# A minibinder against ribonuclease VapC

The starting design was an 88-residue minibinder that laid two helices against a largely helical surface of ribonuclease VapC from Methylocystis.

Target sequence: MRYMLDTNICAAVIKRREKRVLGRFDAEAGRMCVSTITLSEILFGAEKKASPALDAAVRDLAACIGVVAYDEAAASHYGQLRAELERLGATLGANDLFIAAHARSLGLILVTDDAAFERVPGLRVENWLRE

Starting design: DNEYDELDDMLMRNLFKSADITVKEGERKDGKITLTANGTAVLPSGQVVTASGVMEVIDDPANTKEMMKVHRSETFRALKRAKDKAEQ

Backbone model:
């Protein structure tokens, strides 16, 4: 396990419109996971559209890659990270902070298109939409 | 919205060396139609796994089209469960 995908990257995989993301997804088979925080966000998106086909696609993606529960280790990193970011005068969205803490607690590379994550101390970040 | 309408061959390639899933319309009865799915996949090990299922849905063209996609997706996940069992 090496990569944690954020919500936007998962959406890009489901939509199948981003060649770079799809190429990396194929290349990194067996090395990817999502946080239960991210799963919550994409399931919410499916509920908003009231689409059984979209719900099925989300569940297929989750079955294809690993789903990792947000646990006590992630919570410890969240407390540390939130205090660190406040000291640095930096901010992250609420769910983004949970996801960053989760990826950091597992030593995983966070895959995201949001440059805000680059401010997270001790977190490796890759953007599969651009290079 | 049509971007989410079907199971992506990409997801199947991520898990399987090869895979084939078919969903067919069957018997119509009492305003319902049967959907039968059959899936076969070859694992990276060379081992073959299969899955099948039957779903009964309201016999309405738009609903039937939507549920064909759902049933295909359920069969994909059943193949994944068979893969996990085979690799234990």
């Amino acid at each position: 396990m090496r990569y944690m995908l954020d919500t936007n990257i998962c959406a890009a995989v489901i939509k199948r419109r981003e060649k770079r993301v799809l190429g990396r997804f194929d290349a990194e088979a067996g090395r990817m996971c999502v946080s239960t925080i991210t799963l919550s966000e994409i399931l919410f998106g499916a509920e908003k559209k009231a689409s059984p086909a979209l719900d099925a696609a989300v569940r297929d993606l989750a079955a294809c890659i690993g789903v990792v529960a947000y646990d006590e280790a992630a919570a410890s990193h969240y407390g540390q990270l939130r205090a660190e970011l406040e000291r640095l005068g930096a901010t992250l969205g609420a769910n983004d902070l949970f996801i960053a803490a989760h990826a950091r607690s597992l030593g995983l590379i966070l895959v995201t298109d949001d440059a805000a994550f680059e401010r997270v101390p001790g977190l490796r970040v890759e953007n599969w939409l651009r290079e | 919205d049509n971007e989410y309408d079907e199971l992506d061959d990409m997801l199947m390639r991520n898990l399987f060396k090869s895979a084939d899933i078919t969903v067919k319309e069957g018997e119509r009865k009492d305003g319902k139609i049967t959907l039968t799915a059959n899936g076969t996949a070859v694992l990276p090990s060379g081992q073959v796994v299969t899955a099948s299922g039957v779903m009964e849905v309201i016999d309405d063209p738009a609903n039937t089209k939507e549920m064909m996609k759902v049933h295909r997706s359920e069969t994909f996940r059943a193949l994944k469960r068979a893969k996990d069992k085979a690799e234990q």

From binder helix 1, Y4 rested on target I14 and L54, while M10, L11, N14 and L15 covered a patch around target L22, F25, L61 and C64. From helix 2, E66 and V70 met target P52, and S73, F76 and R77 gathered around target D60.

Every structure and every shift in binding described here was computed, not measured. Each trial altered the working design, meaning the best one so far.

## Around target D60, P52 and the binder's N-terminal end

Trial 1 made F76→L, which kept predicted affinity about unchanged. Leucine lay against target D60 as phenylalanine had, suggesting that this contact did not need an aromatic ring. The change was not kept.

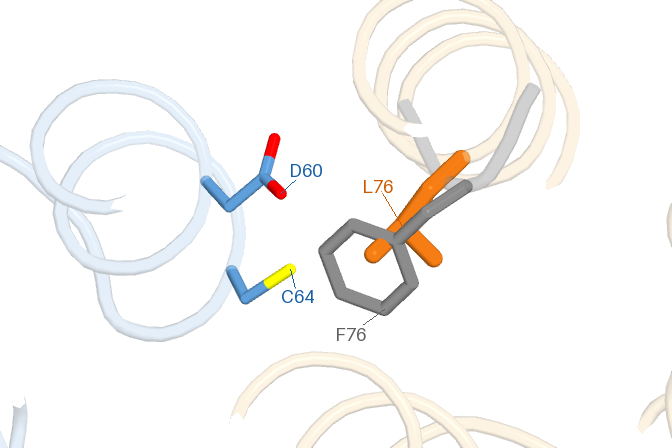
F76→L beside target D60 and C64, with the old side chain gray, the new one orange and target residues blue. The close-ups each come from a single predicted structure, whose polar contacts are dashed; a bond that most other predictions lack is treated as absent in the text.

In trial 2, the predicted effect of L7→F + E66→F was weaker binding. Binder L7 had only grazed target R16, whereas F7 pressed against target V13, I14, R16, A57 and L61. Binder F66 stayed on target P52 but lost glutamate's hydrogen bond to the target A53 backbone. Broader packing at position 7 did not make a better design, though neither change could be blamed alone. Both were dropped.

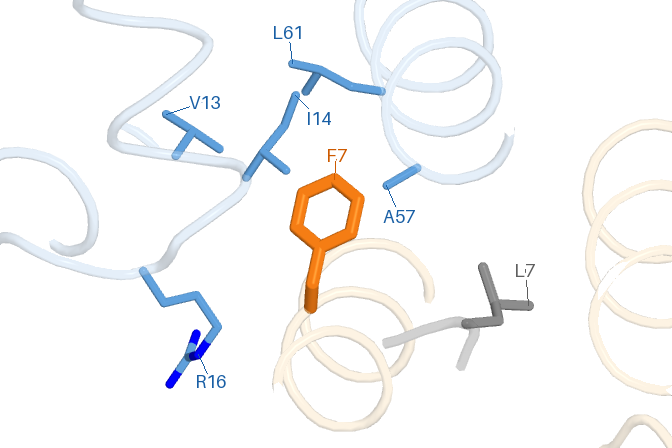
L7→F among target V13, I14, R16, A57 and L61, with the old binder overlaid on the new pose.

With E66→Y + F76→L in trial 3, the complex was expected to form about as readily as before. The tyrosine lay on target P52 and A53 and hydrogen-bonded to their backbones, and the leucine touched target D60 and C64. Losses elsewhere, including binder V70's contact with target P52, may have offset these gains. The working design stayed as it was.

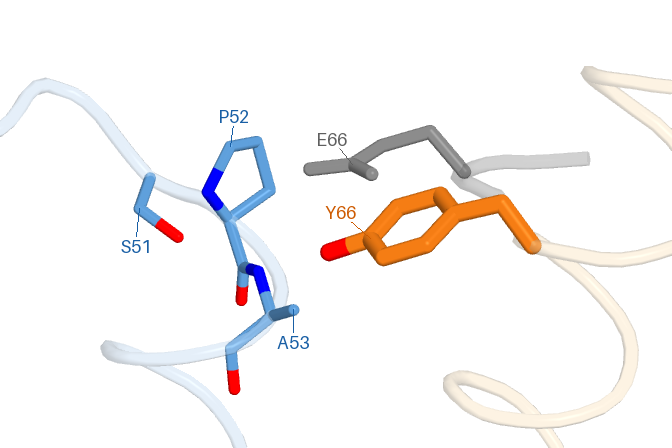
E66→Y beside target S51, P52 and A53.

When trial 4 introduced D1→E, the prediction was roughly steady binding. The aspartate had no lasting target contact, and the longer glutamate only brushed target K19, probably too loosely for their opposite charges to matter. D1 remained.

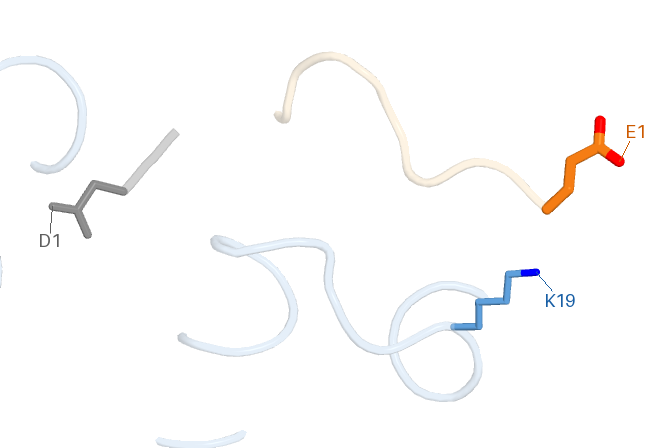
D1→E near target K19, with the old binder overlaid on the new pose.

## Along the target helix from A53 to C64

Trial 5 made S73→A + K80→R, which lowered predicted affinity sharply. Binder S73 had hydrogen-bonded to target D60 and the target A56 backbone, while K80 had scarcely reached target A63. The variant could not be placed reliably on the target and was discarded. Loss of the serine hydroxyl was a plausible cause, but the arginine's share was unknown.

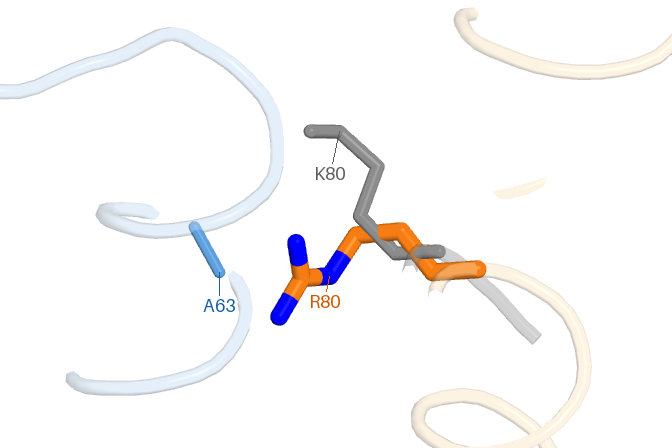
K80→R near target A63.

In trial 6, the expected effect of L15→F was that binding weakened. Leucine had sat against target C64, and the variant had no dependable pose to compare with it. A rigid ring may have been too bulky there, and L15 stayed.

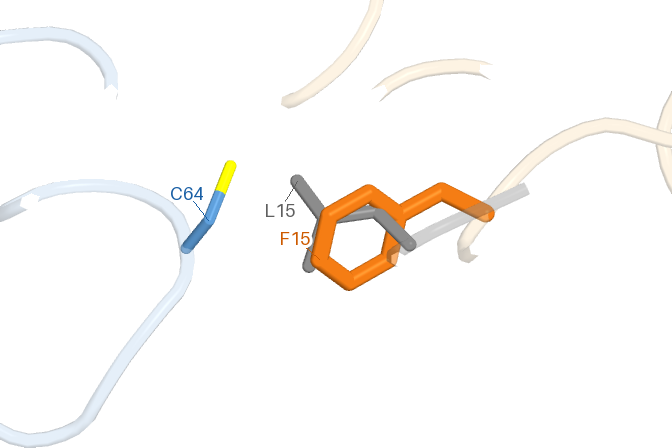
L15→F beside target C64.

After R77→N in trial 7, the complex was predicted to form far less readily. Arginine had made a salt bridge with target D60, hydrogen-bonded to the target A56 backbone and lain along target R59 and A63. The variant's placement was uncertain, but a short, neutral asparagine presumably supplied neither the reach nor the charge for this role. R77 was retained.

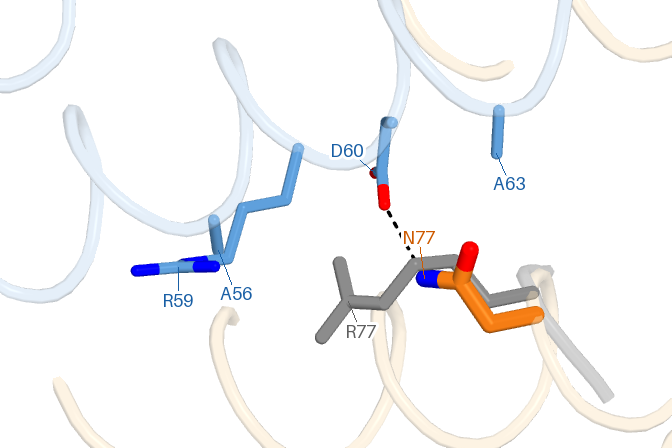
R77→N with target A56, R59, D60 and A63.

## Binder helix 1 across target I14 and F25

Introducing Y4→W + E66→L in trial 8 left modelled binding about level. Tryptophan rested on target A53 and A56, where tyrosine had used I14 and L54. Binder L66 lost the hydrogen bond to target A53 and only skimmed target P52, so that bond appeared dispensable in this setting. Neither change was carried forward.

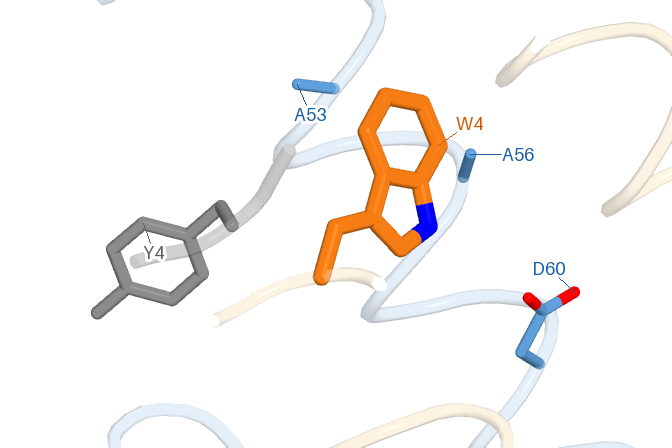
Y4→W near target A53, A56 and D60, with the old binder overlaid on the new pose.

Trial 9 made Y4→F + N14→D, which greatly reduced predicted affinity. Binder Y4 had covered target I14 and L54, and N14 had hydrogen-bonded to the target F25 backbone while nestling against target F25, A29 and C64. No trustworthy pose emerged. Aspartate would bring charge to a mostly nonpolar patch and lack the amide's hydrogen-bond donor, although losing the tyrosine hydroxyl might also have mattered. The pair was rejected.

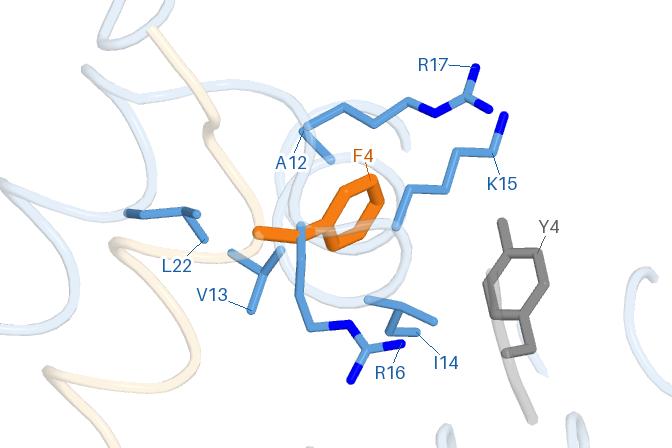
Y4→F near target V13, I14, R16 and L22, with the variant overlaid on the earlier pose.

In trial 10, the predicted effect of N14→Q was stronger binding. Glutamine preserved the hydrogen bond to the target F25 backbone and the packing against target F25, A29 and C64. Elsewhere, binder E6 gained a salt bridge with target R16 and binder E66 settled against target A53, while binder R13 lost its bridge to target D26. The longer amide may have let the helix sit more comfortably, but its own unchanged partners did not explain the gain. Q14 entered the working design.

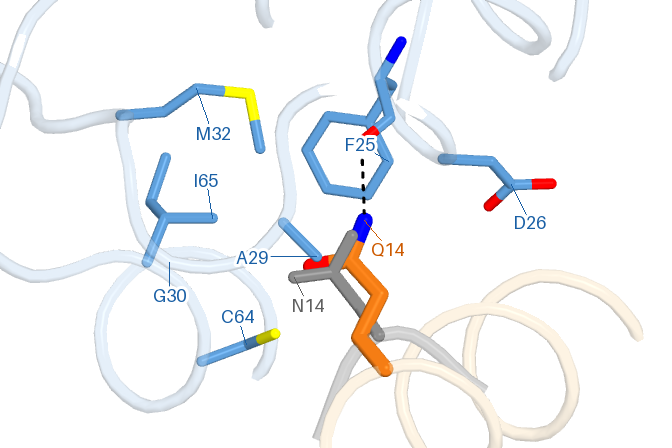
N14→Q among target F25, D26, A29, G30, M32, C64 and I65.

With L7→Y + L15→G in trial 11, the complex was expected to form much less readily. In the working design, L7 now lay against target V13, I14 and A57, and L15 against target C64. The variant's position could not be established. Tyrosine may have crowded its site, and glycine both removes a side chain and tends to destabilize a helix. Either could have contributed, and both leucines stayed.

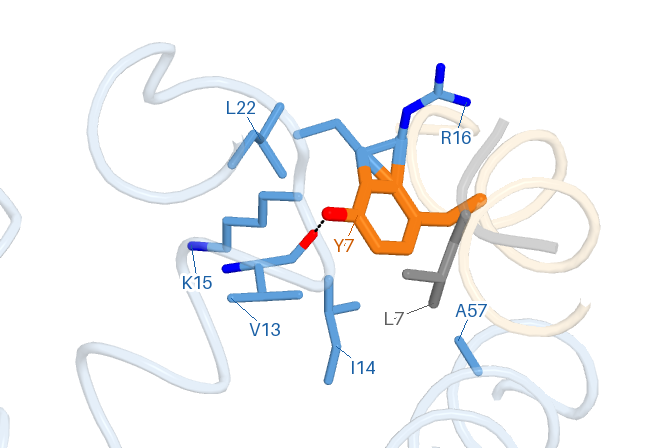
L7→Y near target V13, I14, R16, L22 and A57.

When trial 12 introduced M10→V, computed binding held about steady. Methionine had touched target L22 and F25, whereas valine touched target R16 and F25, and binder R13 regained its bridge to target D26. A smaller nonpolar group seemed adequate, but M10 remained.

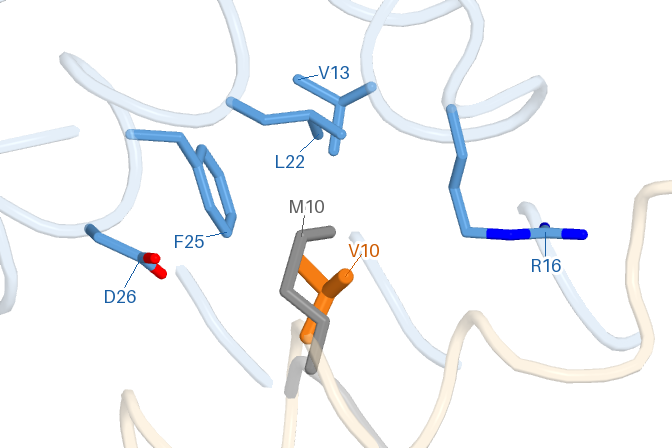
M10→V among target V13, R16, L22, F25 and D26.

## Near the charges of target D60 and R16

Trial 13 made D8→Q, which raised predicted affinity greatly. The aspartate had held its negative charge close to that of target D60, whereas the neutral glutamine made only glancing contact. No new contacts appeared elsewhere, and binder E3's backbone hydrogen bond to target R16 and binder E66's packing on target A53 were lost. The benefit therefore probably came from relieving repulsion. Q8 joined Q14 in the working design.

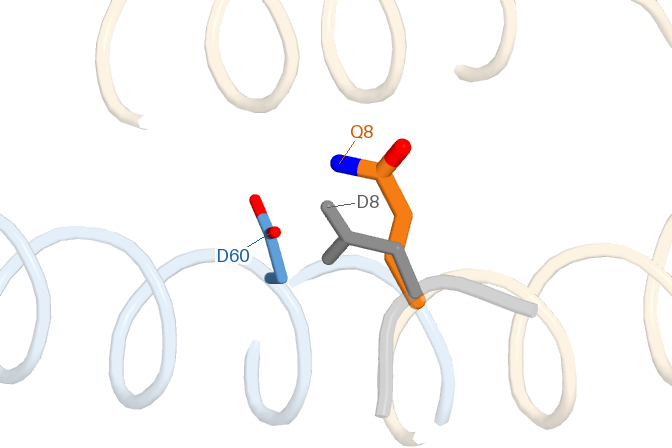
D8→Q beside target D60.

In trial 14, the computed effect of L7→E was much weaker binding. Glutamate still reached target I14 and A57, but it lost leucine's contact with target V13 and brought a negative charge near target D60. Binder Q14 also slipped off target C64. This looked like the repulsion relieved in trial 13, compounded by placing a charge among nonpolar groups. The change was discarded.

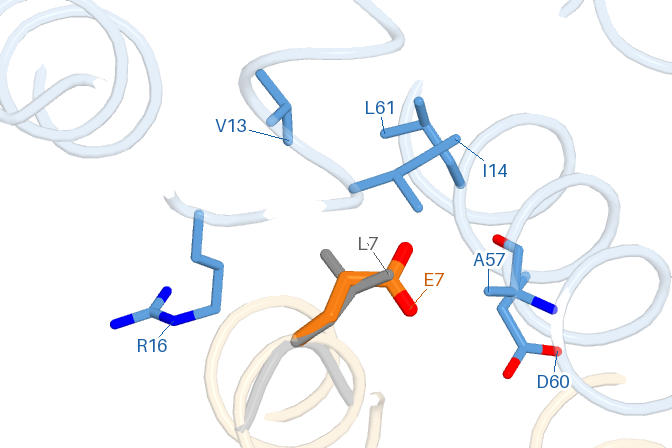
L7→E among target V13, I14, R16, A57, D60 and L61.

After E6→F + F76→V in trial 15, the complex was predicted to form far less readily. Binder F6 spread over target R16, L22, F25 and D26 but gave up glutamate's salt bridge with R16. Binder V76 had no stable contact, where phenylalanine and leucine had both reached target D60. Packing also shifted along helix 1. The lost bridge and the shortened side chain were both possible causes, and neither change was kept.

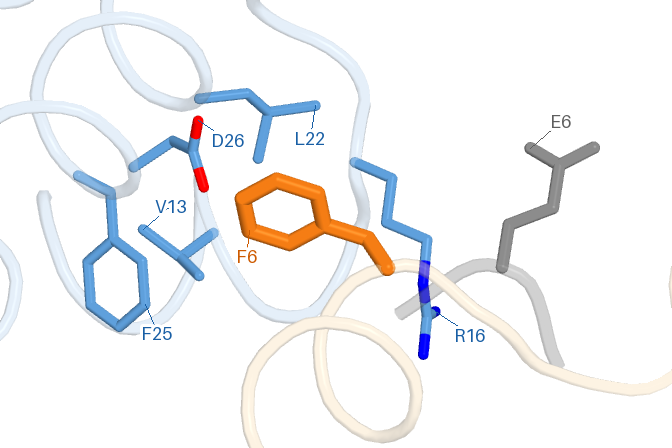
E6→F among target V13, R16, L22, F25 and D26.

## The edge of binder helix 2

Introducing K69→M + R81→K in trial 16 gave tighter predicted binding. Neither original residue had consistently touched the target. Afterwards, binder M69 just grazed target A53 and binder K81 still had no steady partner. Methionine might have suited that alanine-rich surface better than lysine, but the contacts explained little, and neither change was tested alone. Both were adopted.

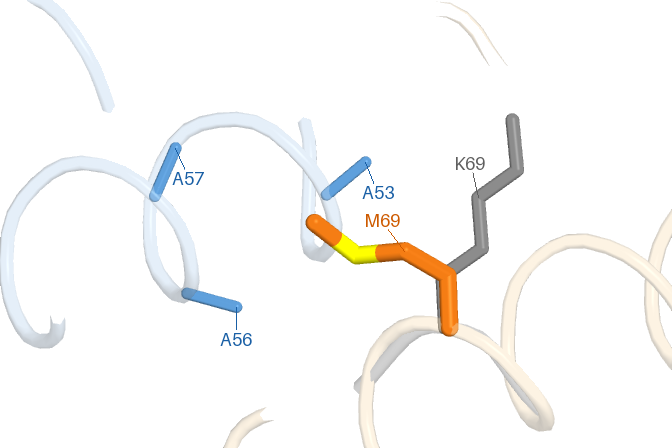
K69→M near target A53, A56 and A57.

## The interface as a whole

The best design overall carried D8→Q + N14→Q + K69→M + R81→K and was predicted to bind far better than the start.

Final design: DNEYDELQDMLMRQLFKSADITVKEGERKDGKITLTANGTAVLPSGQVVTASGVMEVIDDPANTKEMMMVHRSETFRALKKAKDKAEQ

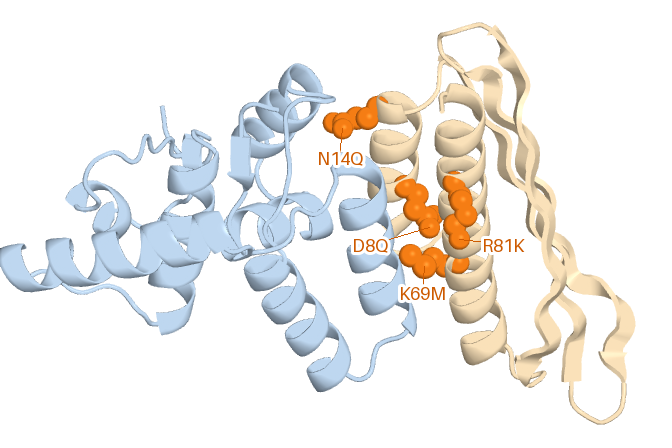
The final complex, with the target pale blue, the binder pale orange and side chains that differ from the start as orange spheres.

On binder helix 1, the predictions favored a largely nonpolar face of Y4, L7, M10, L11 and L15 over target V13, I14, L22, F25, L61 and C64. Position 10 tolerated valine, but no variant that replaced leucine at 7 or 15 fared as well. Glutamine was preferred at 14, bonded to the target F25 backbone, and at 8, as a neutral neighbor for target D60. Binder E6 supplied an acidic partner for target R16.

On helix 2, they favored the long, positive R77 against target D60, accompanied by the S73 hydroxyl and a nonpolar residue at 76 with at least leucine's reach. M69 and K81 helped as a pair, while binder positions 1 and 66 seemed more permissive. The clearest things to avoid were acidic side chains at binder positions 7 and 8, a bulky ring at 15, and a short, neutral replacement for R77.